Client: The target is [Ribosomal protein bS18]-alanine N-acetyltransferase from Alteromonadales.

Target sequence: MCSDLKTSLSPLSVMDVPMMLNIEQQAHSHPWSRALLTSNFGGLYRNLGLWQDDRLLAYIILRVVAGEAELINIAVTPEQQGKGLGTQLMRVMLEMADEQQWQQILLEVRESNVSAQKLYLRFEFEQIDRRKGYYPCDKKGREDALIMQRFC

Starting minibinder: MSILEEFEERHADLLAADPEARDILREAVRLLEQGRLGEVLDIQRAFRRQADDRGAEIVVMLDDAIEAFMRRNQ

This is the structural model for those sequences.
């Protein structure tokens, strides 16, 4: 599928947080605060955005320490969901992992987020653990997390 | 100046307002000195999961500690 023509990939800076927050609030059932988004910038981070002109369509937050990477957050604006942008960001992450010789990538995902889990499985992530009650839920208590890993 | 002293100064407002944050910083530095990076990252993940301003400040504090430790051990 060649539907990703016309998008550009670039590093994100803290100045992009307002656009990221707008996507975060629309794309996730439990969105991060502005403060938490802002806290994920610095030398340990490899944050990338997919852009169409001046509009941010999707982003990925990665943190790397000594070759140990973590996919901390990935989000796609609702209008562009289901069009392969998440797949595109995953592919770019793995290209970076190869170029920078990362040893592994870890992530945490809500058990209810089936679409993200399917995406990660397609990219050879495997569930290695389940943490009961890891995430707060609104009125229904807490939700389990799946811990997934990919060797590089 | 030691890593602990440097970060107590840099994060003084957080450490004054949140007594638990001081204990977290001391434990993180101890774990880093023992080569136990994975345990520091687990602590940080717990605070990122809280998704609030307090957690965000602790995430930044722990990133600063990790970066300083990595710089000294290049």
């Amino acid at each position: 599928m060649c539907s990703d023509l016309k998008t550009s990939l670039s590093p994100l800076s803290v100045m992009d947080v307002p656009m990221m927050l707008n996507i975060e609030q629309q794309a996730h059932s439990h969105p991060w605060s502005r403060a938490l988004l802002t806290s994920n910038f610095g030398g340990l981070y490899r944050n990338l955005g997919l852009w169409q002109d001046d509009r941010l369509l999707a982003y990925i937050i990665l943190r790397v320490v000594a070759g140990e990477a973590e996919l901390i957050n990935i989000a796609v604006t609702p209008e562009q969901q289901g069009k392969g942008l998440g797949t595109q960001l995953m592919r770019v992450m793995l290209e970076m992992a190869d170029e920078q010789q990362w040893q592994q990538i870890l992530l945490e995902v809500r058990e209810s987020n089936v679409s993200a889990q399917k995406l990660y499985l397609r990219f050879e992530f495997e569930q290695i653990d389940r943490r009961k009650g890891y995430y707060p839920c609104d009125k229904k208590g807490r939700e389990d997390a799946l811990i997934m890993q990919r060797f590089c | 100046m030691s890593i602990l002293e440097e970060f107590e100064e840099r994060h003084a407002d957080l450490l004054a307002a949140d007594p638990e944050a001081r204990d977290i910083l001391r434990e993180a530095v101890r774990l880093l000195e023992q080569g136990r990076l994975g345990e520091v990252l687990d602590i940080q993940r717990a605070f990122r999961r809280q998704a609030d301003d307090r957690g965000a400040e602790i995430v930044v504090m722990l990133d600063d500690a990790i970066e300083a430790f990595m710089r000294r051990n290049q």

Consultant: All structures and mutation effects here come from computational predictions rather than measurements.

Client: What does A56L do in the binder's fourth helix?

Consultant: The modelled interface deteriorates. Alanine already rests against target Ala35 and Leu36, and leucine reaches only the same pair. The extra bulk probably fits poorly against this target helix, so Ala56 stays.

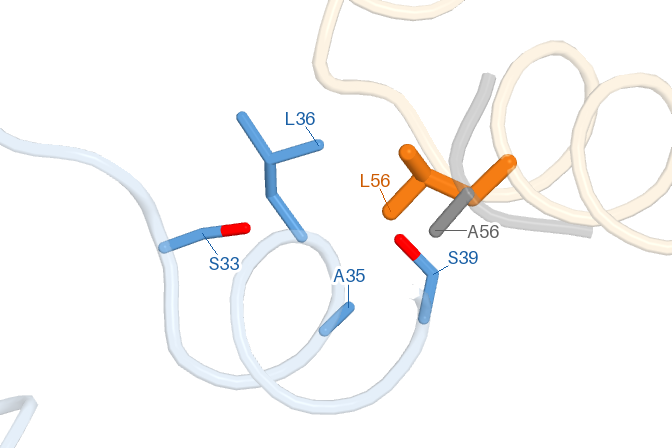
A56L near target Ala35 and Leu36, with the old side chain gray, the new one orange and target residues blue. Only one of the repeated predictions is pictured each time, with dashes for its possible hydrogen bonds; a bond that most other predictions lack is treated as absent in the text.

Client: And R48L, in the third helix?

Consultant: The interface deteriorates sharply. Arginine lies against target Trp32, Leu36 and Ile72 and hydrogen-bonds to Asn40 and Tyr45. Leucine retains only the Leu36 contact, suggesting that both arginine's reach and its polar tip matter.

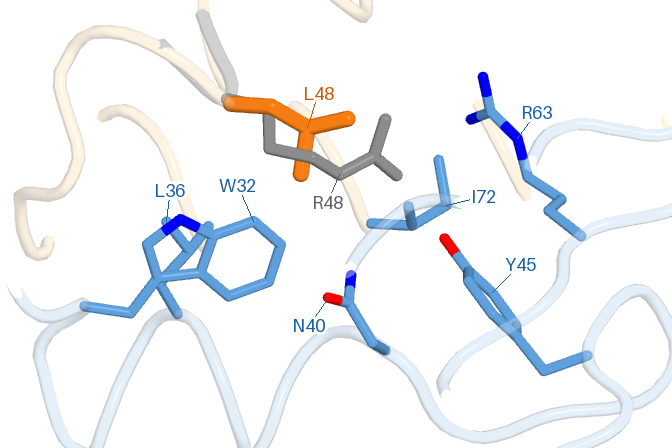
R48L among target Trp32, Leu36, Asn40, Tyr45 and Ile72.

Client: How does the A56F mutant fare?

Consultant: There is a large deterioration. The ring gives up alanine's contact with target Ala35 and only grazes Leu36. Binder Arg48 also loses target Leu36 and Asn40, so the bulky ring appears to disturb its surroundings.

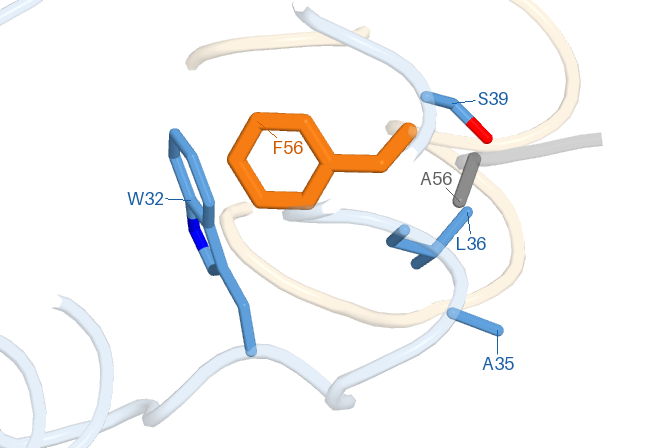
A56F beside target Trp32, Ala35, Leu36 and Ser39.

Client: What about G38S, in the third helix?

Consultant: The modelled interface is essentially unchanged. Neither glycine nor serine makes lasting contact with the target, and the working design keeps Gly38.

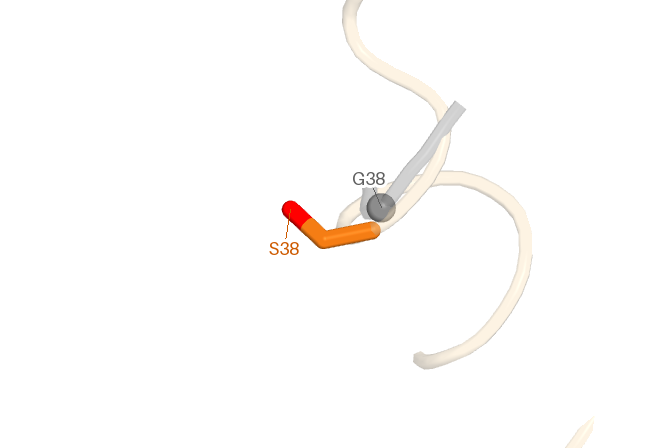
G38S, with no target residue close enough to draw.

Client: What comes of V59H, in the fourth helix?

Consultant: The interface deteriorates. Valine only brushes target Ser39 and Tyr45, whereas histidine leans on Ser39 and hydrogen-bonds to Asn40 and Tyr45. However, binder Arg48 loses its bonds to those same partners. This looks like a poor trade, even though Arg48 gains a salt bridge to target Glu70.

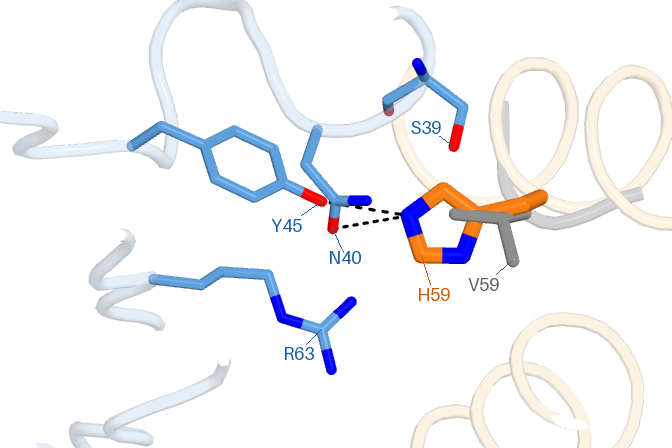
V59H with target Ser39, Asn40 and Tyr45.

Client: And D63W, further along that helix?

Consultant: It makes the modelled interface deteriorate severely. Aspartate sits against target Leu44 and Tyr45, hydrogen-bonds to Tyr45 and forms a salt bridge with target Arg63. The tryptophan mutant cannot be placed reliably on the target, so crowding is only a plausible guess.

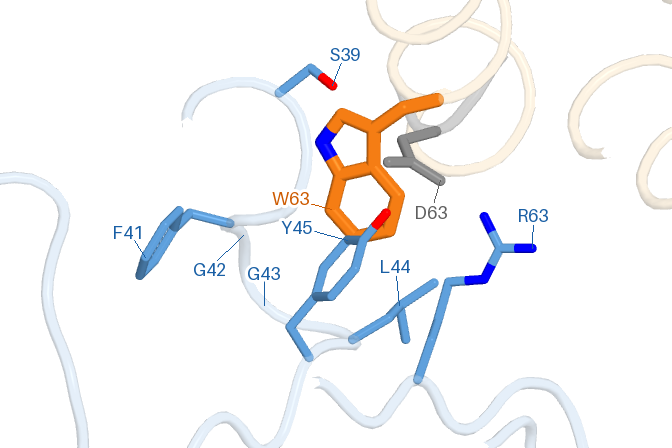
D63W near target Ser39, Leu44, Tyr45 and Arg63.

Client: What happens with I43R, in the third helix?

Consultant: The interface holds about level. Neither side chain consistently touches the target, so the new charge has no evident partner there. Ile43 stays.

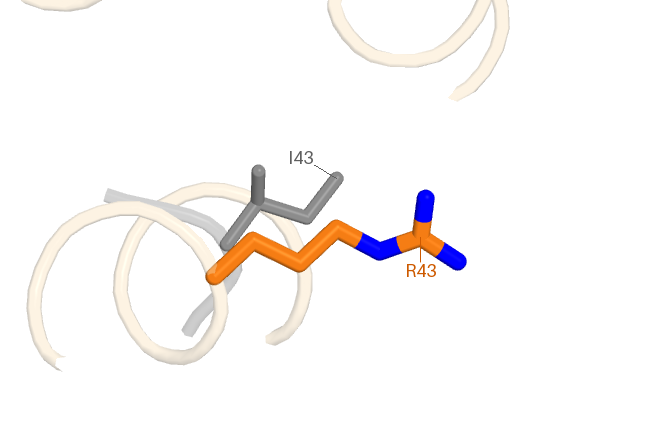
I43R, with no target residue within drawing range.

Client: How about I66F, in the fourth helix?

Consultant: Here the interface deteriorates. Isoleucine spans target Leu44 and Val65, while phenylalanine meets only Leu44. The branched aliphatic chain seems to match this hydrophobic patch better than a flat ring.

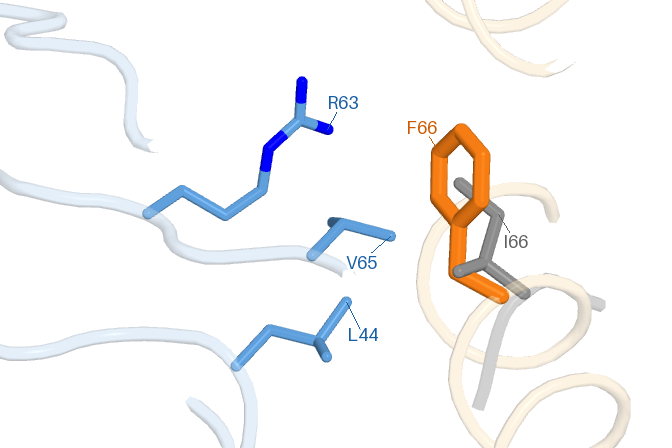
I66F beside target Leu44, Arg63 and Val65.

Client: What does R45V do in the third helix?

Consultant: The modelled interface deteriorates greatly. Arginine forms salt bridges with Glu70 and Glu108 on the target's strands. Valine touches Glu108 but cannot pair with either charge, which probably explains much of the loss. Binder Arg49 also loses a hydrogen bond to target Tyr134.

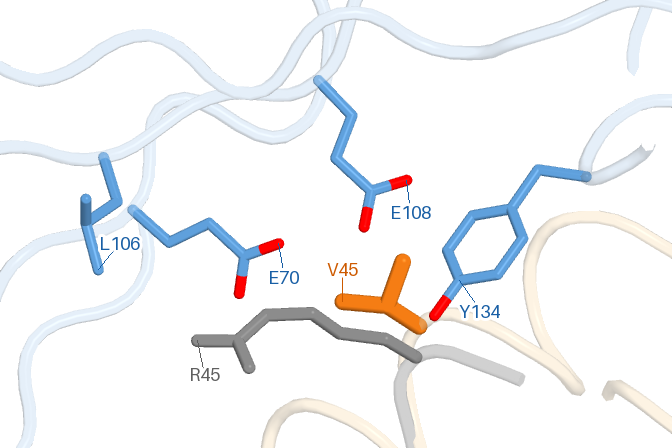
R45V with target Glu70, Glu108 and Tyr134.

Client: And A51L, in the loop between the third and fourth helices?

Consultant: There is little change. Alanine skims target Trp32, Ser33 and Leu36, and leucine makes similarly faint contact with Trp32, Leu36, Arg110 and Pro136. The larger chain finds no firm seat and is not kept.

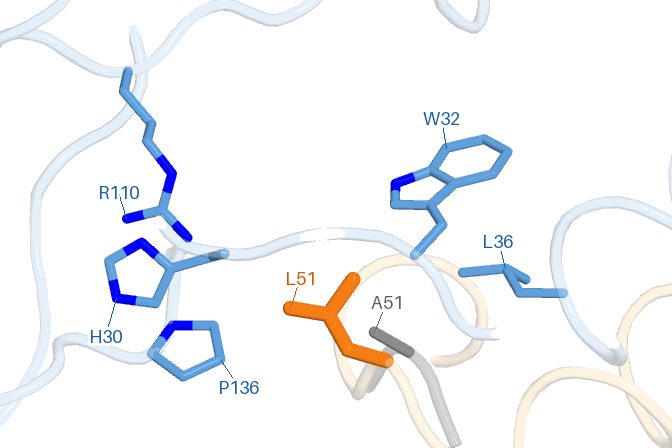
A51L near target Trp32, Leu36, Arg110 and Pro136.

Client: How does D63L turn out?

Consultant: The interface deteriorates. Leucine still lies against target Tyr45, but loses aspartate's hydrogen bond to it, the Leu44 contact and the salt bridge to target Arg63. Binder Arg48 also loses its bond to Tyr45, while gaining a salt bridge to target Glu70.

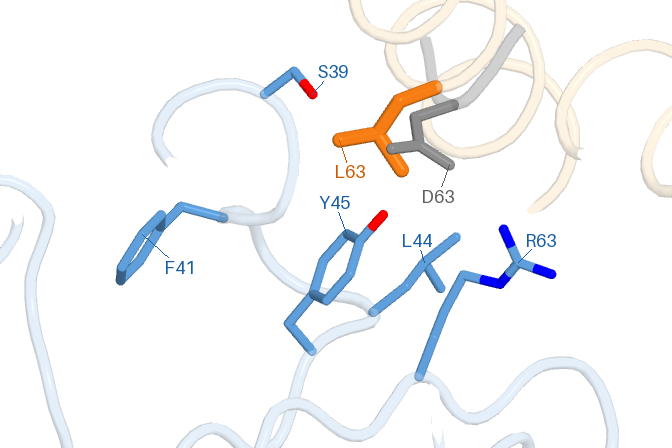
D63L beside target Leu44, Tyr45 and Arg63.

Client: And D63A?

Consultant: The modelled interface improves, and this mutant becomes the working design. Alanine gives up aspartate's polar bonds and only lightly touches target Leu44 and Tyr45, but binder Val59 now settles against target Ser39. Taken with leucine and tryptophan, this suggests that space is tight and a small side chain is worth more here than a salt bridge.

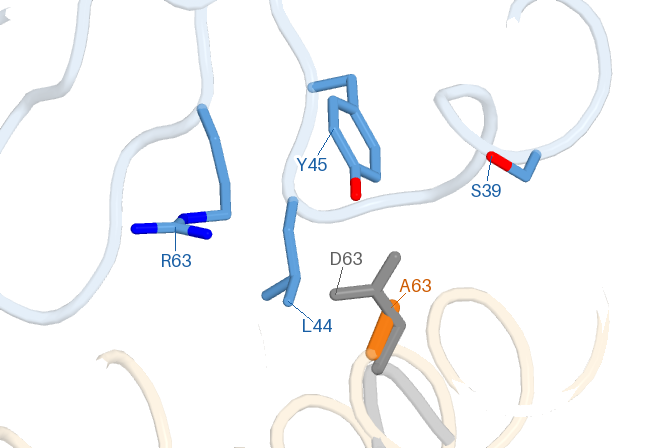
D63A with target Ser39, Leu44, Tyr45 and Arg63.

Client: With Ala63 in place, what does A51N do?

Consultant: The interface improves, so Asn51 joins the working design. Alanine here only grazes target Leu36. Asparagine nestles against target Trp32 and Leu36 and hydrogen-bonds to the backbone of Pro31 and Ser33, as well as the Ser33 side chain. Since leucine made little difference earlier, the amide's fit to this target loop is the likely reason.

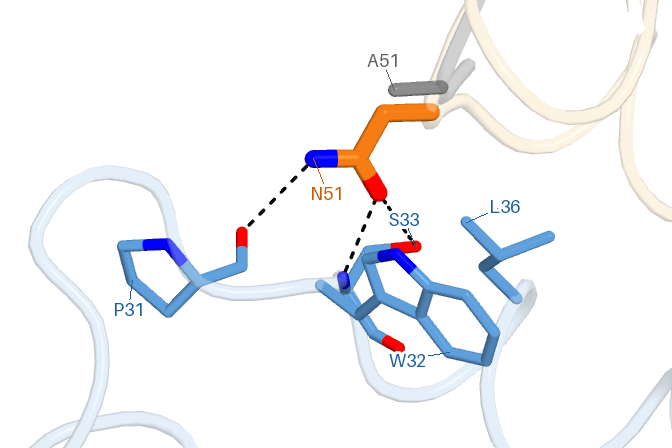
A51N beside target Pro31, Trp32, Ser33 and Leu36.

Client: What about R49L, in the third helix?

Consultant: The modelled interface stays much the same. Arginine touches target Tyr134 and hydrogen-bonds to its backbone and side chain, while leucine rests against Tyr134 and Tyr135. That hydrophobic contact, plus a new salt bridge from binder Asp42 to target Arg131, may offset the lost bonds. Arg49 is retained.

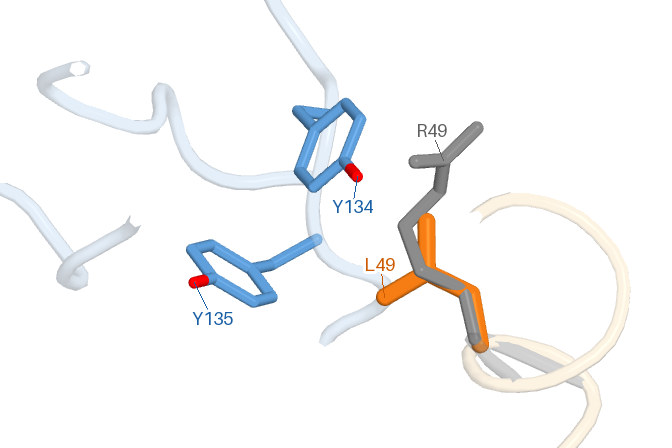
R49L with target Tyr134 and Tyr135.

Client: How does A56L fare alongside Ala63 and Asn51?

Consultant: The interface deteriorates heavily. Contact moves from target Ala35 to Leu36, and the binder changes its seating. Binder Arg45 loses its salt bridge to target Glu108, and binder Arg48 loses target Tyr45 and Ile72. Bulk here apparently levers important contacts apart.

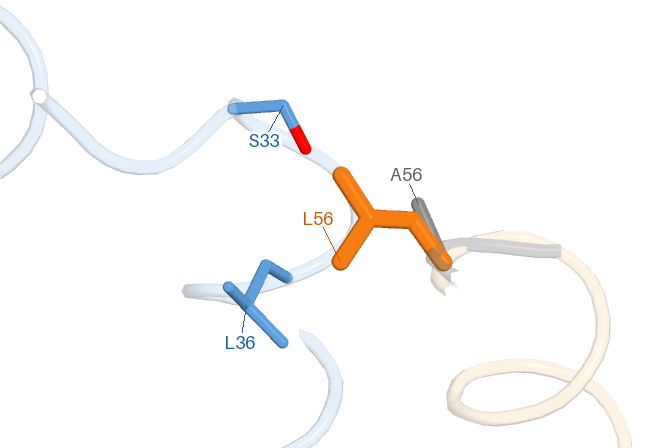
A56L near target Ser33 and Leu36, with the old binder laid onto the new pose.

Client: And R49Y?

Consultant: The modelled interface deteriorates. Tyrosine contacts target Glu108, Tyr134 and Tyr135 and hydrogen-bonds to Glu108, but arginine's bonds to Tyr134 disappear. Leucine tolerates that loss, so the cause may instead be the ring's fit, or binder Arg45 now lying near the like-charged target Arg131.

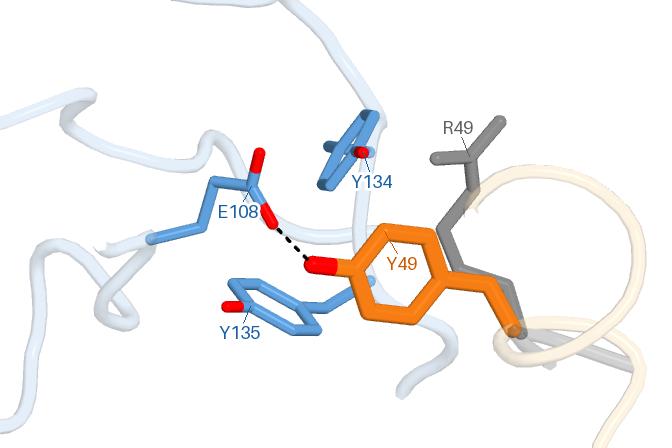
R49Y among target Glu108, Tyr134 and Tyr135.

Client: What does F7L do in the first helix?

Consultant: The interface improves, and Leu7 is carried forward. Neither residue has a stable contact with the target, so the contacts do not explain this gain.

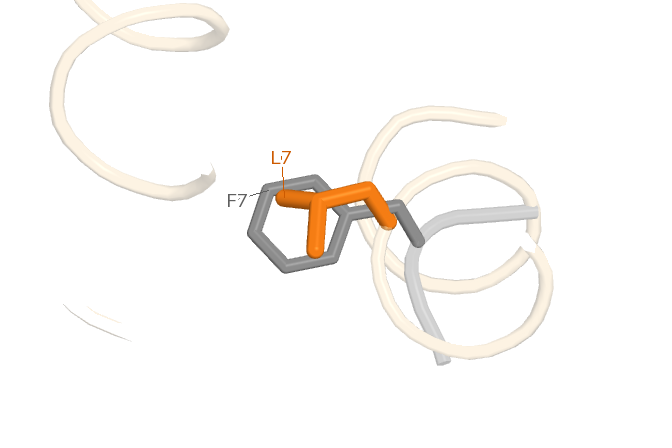
F7L, with no target residue near enough to show.

Client: Which design comes out best overall?

Consultant: The F7L/A51N/D63A mutant, whose modelled interface is greatly improved over the start and is predicted with confidence.

Its sequence: MSILEELEERHADLLAADPEARDILREAVRLLEQGRLGEVLDIQRAFRRQNDDRGAEIVVMLADAIEAFMRRNQ

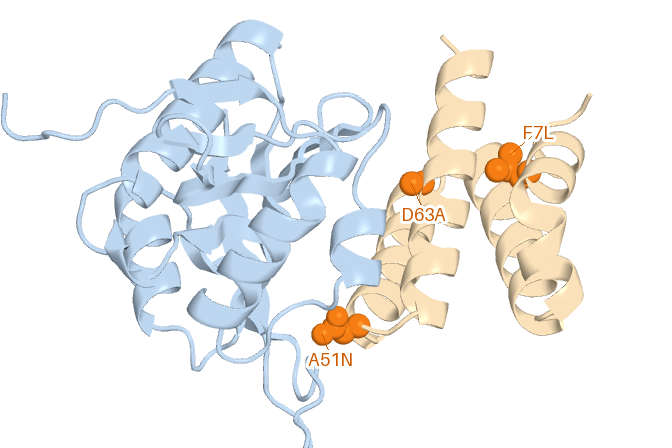
The final complex, with the target pale blue, the binder pale orange and the side chains changed by F7L/A51N/D63A as orange spheres.

Client: What does this target want from a binder?

Consultant: The predictions favor arginine at binder position 45, pairing with target Glu70 and Glu108, and at position 48, reaching across target Trp32, Leu36 and Ile72 to Asn40. They also favor asparagine at binder position 51, bonding to the target's Pro31–Ser33 loop, and isoleucine over phenylalanine at 66, against target Leu44 and Val65. Binder Leu37 and Met70 share that hydrophobic patch, though no mutant tests them.

Elsewhere on the binder, alanine does best of the residues tried at 56 and 63, position 49 accepts arginine or leucine better than tyrosine, and leucine is favored at 7 for unclear reasons. The predictions argue against bulk at 56 or 63, shorter hydrophobic chains at 45 or 48, and histidine at 59, which appears to compete for Arg48's hydrogen-bond partners.